Designing a minibinder against thioredoxin from Cytophagia

The chemical problem at this site was a mixed surface, where hydrocarbon side chains on the target's strands lay beside polar and charged groups. A binder had to cover the former without stranding the latter away from water. The target was thioredoxin from Cytophagia, possibly one domain of the full protein. All structures and binding outcomes here were computed rather than measured.

Target sequence: MTPINTTPSTVLILFYQTVGIEQCAVFEQLKAQFSNQAKFIMVEVGHNPEVANSFEINTATLPTIVEINNGKETWRHMGAFETNDMIQHLAGFHGQDMMYA

Starting minibinder, 92 residues: MKKEDRKEIERQMRRVIFLAKAVPDPDIGIDLLRNLFKDVKEKITDKEVLKEISKGFRELERIIRHLKVEDQKDKVEPVLNRIVKKLEEAED

Structure prediction before any mutation:
């Protein structure tokens, strides 16, 4: 068995636009705290229209976070997000396999 | 596999390839492809089809690793189309 649950197989992608978006700073704070649990990728939509289109990103719903687990999208959040809500999502939903049961 | 599963795999494969273009580290794109292939492997029972799909994924990884990001699209599409055709052979 590979230690997939202890090795980051989760990717979080922040889709955003340039200039003035404060949500990038929140995402960087999350990256600093959770980099051993997920890969954090930031994609500026205007410079990467092919990526944004492929993920069906609507500029009206930016910023958008897309979560990929084991190569598949499992969750997305559209619109502004707060650090604490994302921390709870990351800590409770994708933390670790429960080994005590 | 169901037609819906094949379409979803194709969609996710294209997403990963475009994302690989956007990130500077080729290992990120390669890791994403490998994780996607693990999901694909669980959905295909025909061993010969799976073997050909595996070859296609490894060719994509090689392209990402050895080519400049802006040059990858023309090299990638023929491999993608080959993989998609093999996925269609695995449909129920």
């Amino acid at each position: 068995m590979t230690p997939i649950n202890t090795t980051p197989s989760t990717v979080l992608i922040l889709f955003y636009q340039t200039v003035g978006i404060e949500q990038c700073a929140v995402f960087e704070q999350l990256k600093a705290q959770f980099s051993n649990q997920a890969k954090f990728i930031m994609v500026e939509v205007g410079h990467n229209p092919e990526v944004a289109n492929s993920f069906e990103i609507n500029t009206a719903t930016l910023p958008t976070i897309v979560e990929i687990n084991n190569g598949k999208e499992t969750w997305r959040h559209m619109g502004a997000f707060e650090t604490n809500d994302m921390i709870q999502h990351l800590a409770g939903f994708h933390g670790q396999d429960m080994m005590y049961a | 596999m169901k037609k819906e599963d094949r379409k979803e795999i194709e969609r996710q494969m294209r997403r990963v390839i475009f994302l690989a273009k956007a990130v500077p580290d080729p290992d990120i794109g390669i890791d994403l492809l490998r994780n996607l292939f693990k999901d694909v492997k669980e959905k295909i029972t025909d061993k010969e089809v799976l073997k050909e799909i595996s070859k296609g994924f490894r060719e994509l990884e090689r392209i990402i690793r050895h080519l400049k990001v802006e040059d990858q699209k023309d090299k990638v599409e023929p491999v993608l189309n080959r993989i998609v055709k093999k996925l269609e052979e695995a449909e129920d």

The binder faced the target with two helices and their connecting loop. Each trial mutated the working design, meaning the best binder up to that point. Mutations always refer to the binder.

Trial 1. The first mutations were p.Arg15Lys/p.Asp31Val. Arg15, in helix 1, lay against target Ser54 and Phe55, hydrogen-bonded to the Ser54 backbone and formed a salt bridge with Glu73, close to the like-charged Arg76. Asp31, in helix 2, paired with target Lys39. Following these mutations, the complex was predicted to be far less stable. No reliable pose emerged. Valine could not retain the salt bridge, and lysine offered fewer hydrogen-bond donors, so either might have mattered.

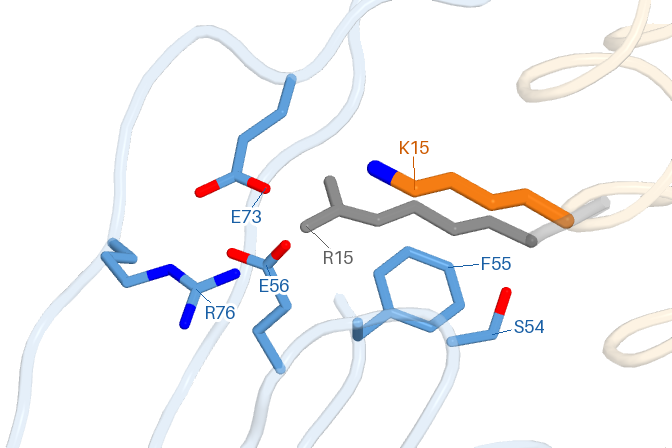
Close-up of p.Arg15Lys, with the old side chain gray, the new one orange, and target Ser54, Phe55, Glu56, Glu73 and Arg76 blue. Only one of the repeated predictions is pictured each time, with dashes for its possible hydrogen bonds; the text counts only contacts that most of the models share.

Trial 2. In p.Gln12Asn/p.Asn35Gly, helix 1 Gln12 had only grazed target Gly71, Lys72 and Glu73, while helix 2 Asn35 had rested on target Asn70. The variant was predicted to perform better than the working design and replaced it. Asn12 settled against target Lys72, and Gly35 hardly reached Asn70. Binder Ile28 gained contact with target Lys39, and Leu32 with target Gly71. Smaller side chains perhaps allowed a closer approach, though neither mutation was tested alone.

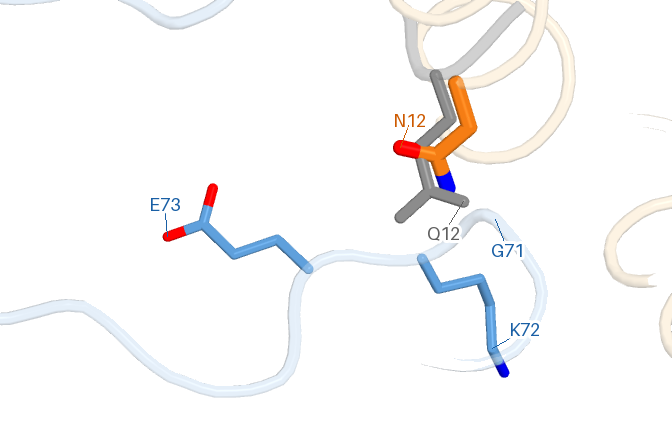
Close-up of p.Gln12Asn with target Gly71, Lys72 and Glu73.

Trial 3. The pair p.Phe18Val/p.Leu19Lys altered helix 1, where Phe18 covered target Glu50, Val51 and Ser54, and Leu19 met target Ile13 and Ile41. Per the model, it probably impaired recognition severely. The variant could not be placed with confidence. Burying a charge against isoleucines was a plausible cost, but the loss of the ring could also have contributed.

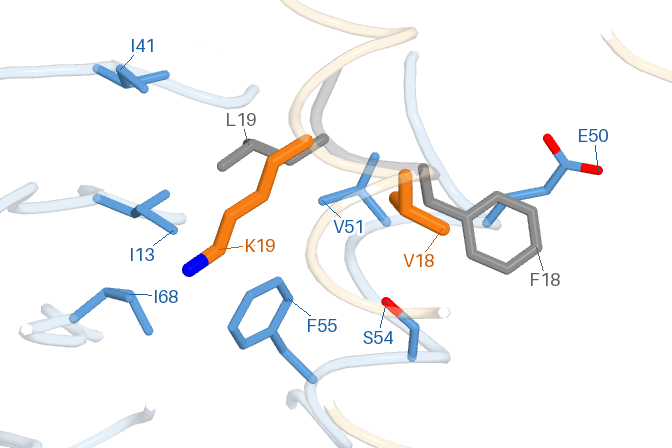
Close-up of p.Phe18Val/p.Leu19Lys, laid onto the earlier design's pose, with target Ile13, Ile41, Glu50, Val51 and Ser54.

Trial 4. Next, p.Arg15Tyr/p.Asp39Gln replaced the arginine that touched target Ser54, Phe55 and Glu73, and a helix 2 aspartate salt-bridged to target Lys72. With the working design as the baseline, predicted affinity fell sharply. The binding geometry was uncertain. Both mutations removed a charge partner, and the tyrosine ring may also have fitted poorly.

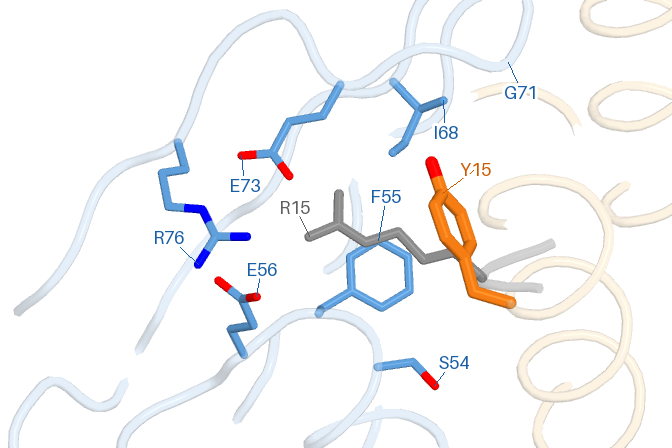
Close-up of p.Arg15Tyr with target Ser54, Phe55, Glu73 and Arg76.

Trial 5. Alone, p.Arg15Trp exchanged that same arginine, beside target Ser54, Phe55 and Glu73, for a large aromatic residue. It pushed predicted binding far downward, and no dependable pose was found. A rigid indole was probably too bulky for this partly polar spot.

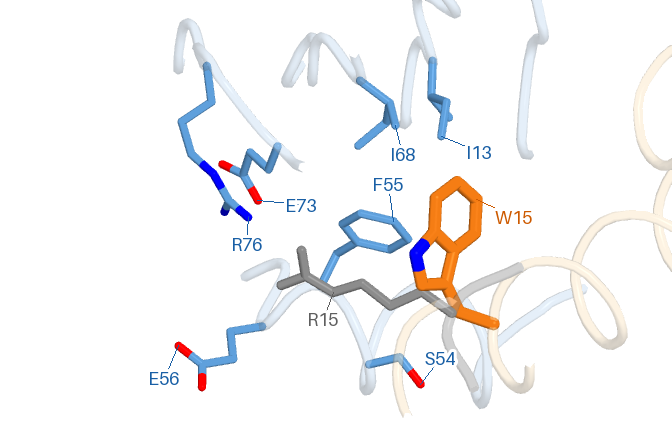
Close-up of p.Arg15Trp with target Ser54, Phe55, Glu73 and Arg76.

Trial 6. Both mutations of p.Arg11His/p.Leu19Tyr lay in helix 1. Arg11 by then only brushed target Glu56, whereas Leu19 sat against target Ile13 and Ile41. The modelled complex became far less stable and had no well-defined arrangement. Tyrosine may have crowded the isoleucines, although its effect could not be separated from that of His11.

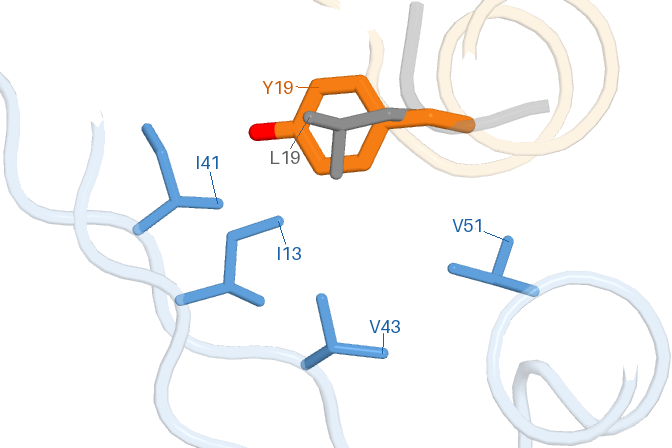
Close-up of p.Leu19Tyr with target Ile13, Ile41, Val43 and Val51.

Trial 7. With p.Arg15Asn, a short amide replaced the arginine that lay along target Ser54 and Phe55, between the opposing charges of Glu73 and Arg76. The variant outperformed the working design in the prediction and was carried forward. Asn15 hydrogen-bonded to target Ser54 and the Phe55 backbone while still touching Phe55. Binder Arg11 took over the Glu73 salt bridge, along with the proximity to Arg76, and Asn12 reached target Gly71. A compact hydrogen-bonding group apparently suited position 15 better than a long cation or a ring.

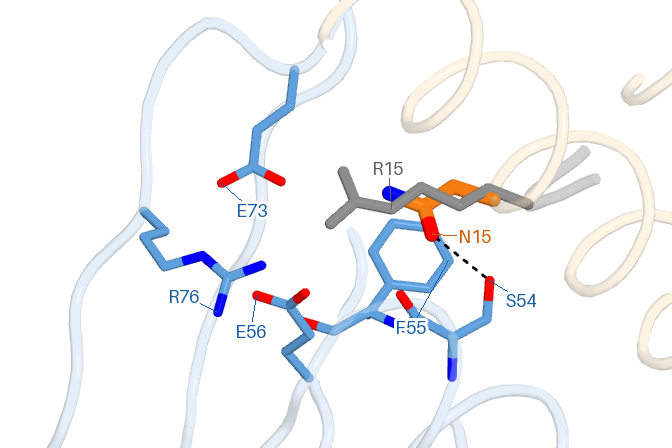
Close-up of p.Arg15Asn with target Ser54, Phe55, Glu73 and Arg76.

Trial 8. In helix 2, p.Pro26Ala/p.Leu32Ile changed a proline without lasting target contacts and a leucine nestled among target Val11, Ile68, Asn70 and Gly71. Per the model, the pair probably impaired recognition. Ile32 missed Asn70, and binder Leu36 lost its backbone hydrogen bond to that residue. Binder Ile28 gained target Val11, but Leu19 lost target Ile41 and Asn12 lost Gly71. Isoleucine's earlier branch point may have shifted the helix, though an effect of Ala26 remained possible.

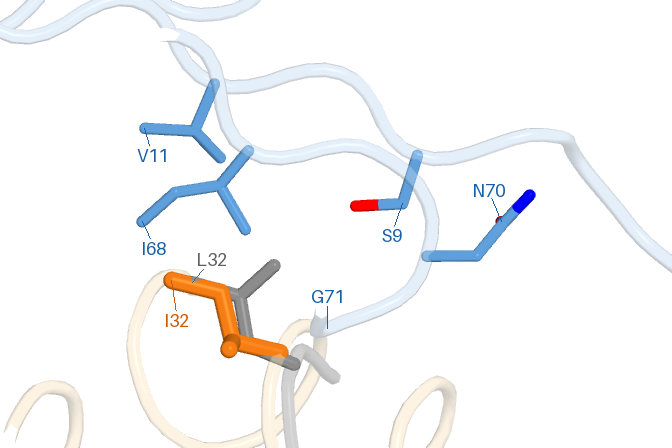
Close-up of p.Leu32Ile with target Val11, Ile68, Asn70 and Gly71.

Trial 9. The mutation p.Leu36Tyr enlarged a helix 2 residue that touched target Gly71 and shared a backbone hydrogen bond with Asn70. Relative to the working design, it greatly lowered predicted affinity. Tyr36 kept Gly71 but lost the hydrogen bond. Binder Arg11 switched from target Glu73 to Glu56, Asn12 lost its bond to the Glu73 backbone, and Lys21 paired with target Glu50. The ring probably displaced the binder from this loop, at a cost the new salt bridges did not repay.

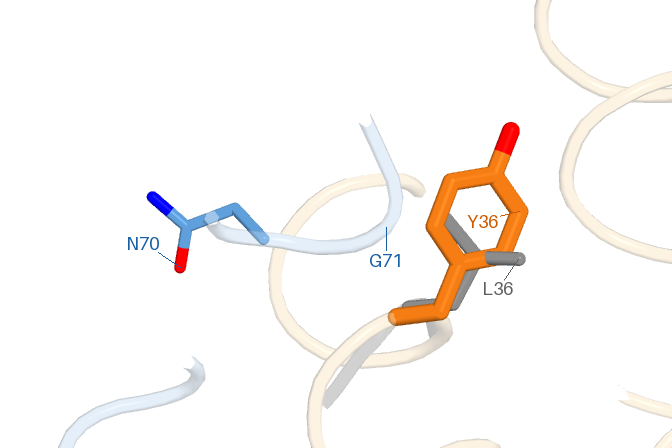
Close-up of p.Leu36Tyr, with the old binder laid onto the new pose, beside target Asn70 and Gly71.

Trial 10. The single mutation p.Leu19Asn put an amide where leucine had met target Ile13 and Ile41. It drove predicted binding steeply downward, leaving no trustworthy pose. Since asparagine is close to leucine in size, the likely problem was polarity: isoleucine side chains offer no hydrogen bonds to replace those with water.

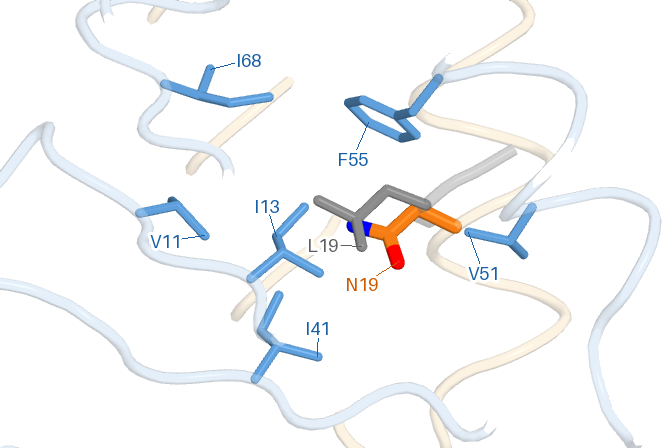
Close-up of p.Leu19Asn with target Val11, Ile13, Ile41 and Ile68.

Trial 11. In p.Phe18Lys/p.Gly35Leu, the outgoing phenylalanine had covered target Glu50, Val51 and Ser54, and the glycine had skimmed target Asn70. A far less stable complex was predicted. Its geometry was unresolved, so no contacts explained the result. Leu35 might have obstructed the Asn70 loop, or Lys18 might have covered Val51 poorly.

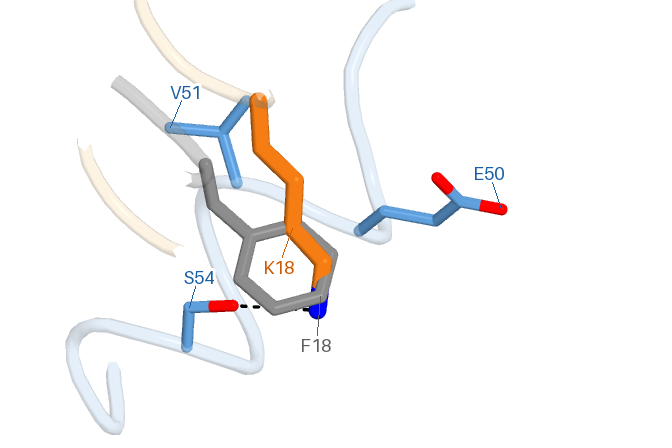
Close-up of p.Phe18Lys with target Glu50, Val51 and Ser54.

Trial 12. The helix 1 pair p.Phe18Glu/p.Ala22Ile replaced that ring over target Glu50, Val51 and Ser54, and an alanine in marginal contact with target Asn48 and Val51. The variant was predicted to perform better and became the working design. Glu18 retained Val51 and Ser54 but not Glu50, Ile22 fitted against target Val43, Asn48 and Val51, and binder Asn12 lost target Gly71. Added hydrophobic coverage at position 22 was a plausible explanation, but the gain belonged to the pair.

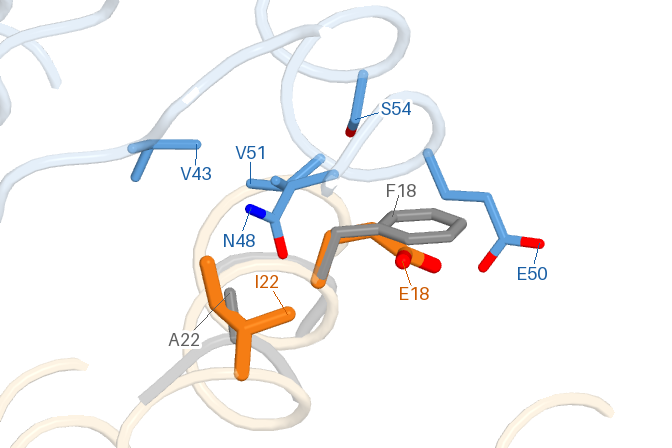
Close-up of p.Phe18Glu/p.Ala22Ile with target Val43, Asn48, Glu50, Val51 and Ser54.

Trial 13. With p.Leu32Phe, a ring replaced the leucine among target Val11, Ile68, Asn70 and Gly71. According to the model, it probably weakened recognition. Phe32 kept these neighbors except Asn70, and the backbone bond from binder Leu36 to Asn70 disappeared. The resemblance to the Ile32 variant suggested that shape mattered here as well as hydrophobicity.

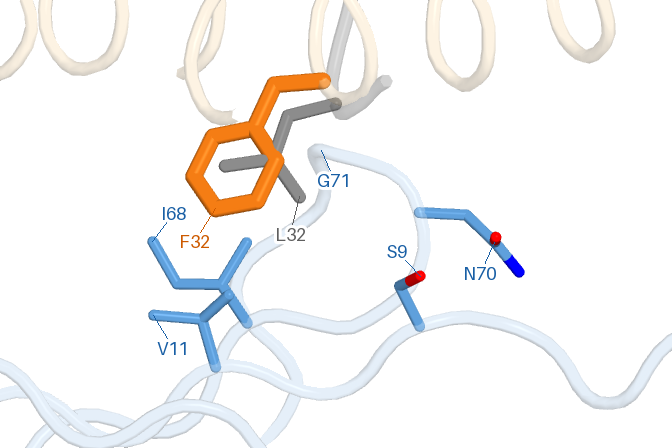
Close-up of p.Leu32Phe with target Val11, Ile68, Asn70 and Gly71.

Trial 14. The pair p.Glu18Asp/p.Leu32His shortened the glutamate on target Val51 and Ser54 and replaced the leucine touching target Val11, Ile68, Asn70 and Gly71. Predicted affinity dropped far below that of the working design. Asp18 added a hydrogen bond to Ser54, and His32 added one to the Gly71 backbone but lost Asn70. Hydrophobic contacts were rearranged: binder Leu19 traded target Ile41 for Val11, Ile22 traded Val43 for Ile41, and Ile28 lost Ile41. The new hydrogen bonds apparently could not offset the disturbed fit, whichever mutation caused it.

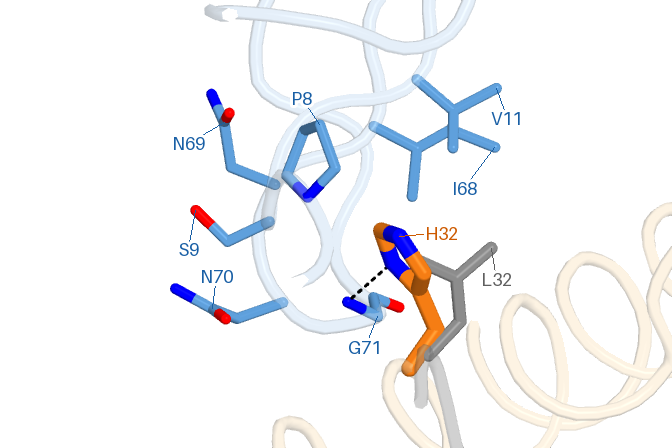
Close-up of p.Leu32His with target Val11, Ile68, Asn70 and Gly71.

Trial 15. Alone, p.Glu18Ser trimmed the side chain lying on target Val51 and Ser54. It left predicted binding about where it was, and Glu18 was retained. Ser18 touched Val51 and hydrogen-bonded to Ser54. Binder Arg14 gained a backbone hydrogen bond to Ser54, and Lys21 a salt bridge to target Glu50. Position 18 therefore seemed not to require a negative charge.

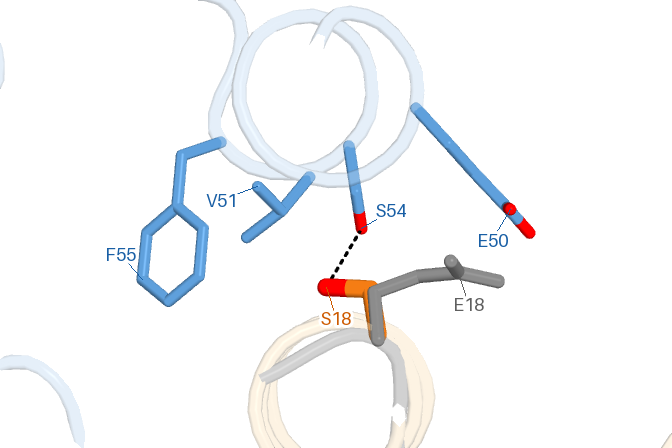
Close-up of p.Glu18Ser with target Glu50, Val51, Ser54 and Phe55.

Trial 16. In p.Asn15Thr/p.Glu18Val, the asparagine had hydrogen-bonded to target Ser54 and touched Phe55, and the glutamate had lain on Val51 and Ser54. Following these mutations, the computed complex was far less stable. Val18 kept its neighbors, but Thr15 retained only Phe55, and binder Asn12 lost its bond to the target Glu73 backbone. The missing hydrogen bonds, or the poor helix preference of two beta-branched residues, could have been responsible.

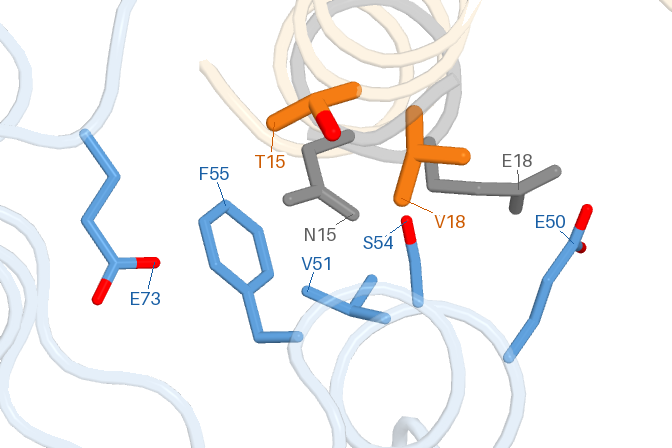
Close-up of p.Asn15Thr/p.Glu18Val with target Val51, Ser54, Phe55 and Glu73.

The best design overall came from trial 12 and carried p.Gln12Asn/p.Arg15Asn/p.Phe18Glu/p.Ala22Ile/p.Asn35Gly. It was predicted to bind far better than the starting design, with a confidently modelled interface.

Final sequence: MKKEDRKEIERNMRNVIELAKIVPDPDIGIDLLRGLFKDVKEKITDKEVLKEISKGFRELERIIRHLKVEDQKDKVEPVLNRIVKKLEEAED

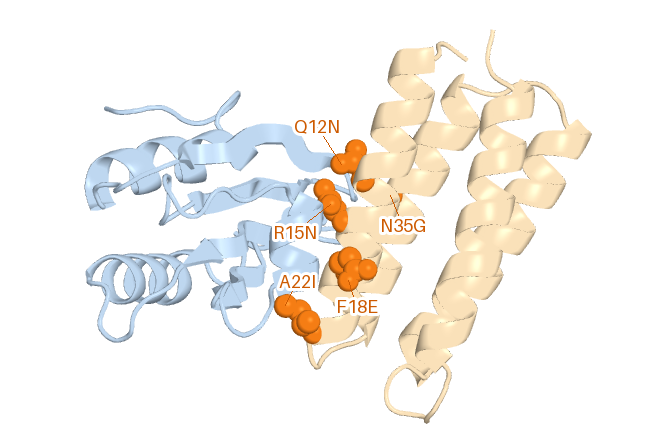
The whole final complex, with the target pale blue, the binder pale orange, and side chains that differ from the start as orange spheres.

For this target, the predictions favored an aliphatic center. Binder Leu19 covered target Ile13 and Ile41, Val23 and Ile28 also met Ile41, and Ile22 extended the coverage to Val43 and Val51. Leucine was preferred at positions 32 and 36, where it accompanied a backbone hydrogen bond from position 36 to target Asn70.

Around that center, the predictions favored compact polar residues: Asn15 at target Ser54 and Phe55, and Asn12, introduced together with Gly35, at target Lys72 and the Glu73 backbone. Binder Arg11 supplied the salt bridge to Glu73, and position 18 accepted glutamate or serine alongside Ile22.

The clearest things to avoid, judging from single mutations, were a polar side chain at position 19 and large rings at 15, 32 or 36. New hydrogen bonds and salt bridges did not rescue predicted binding when the central fit or the contact with the Asn70 loop was disturbed.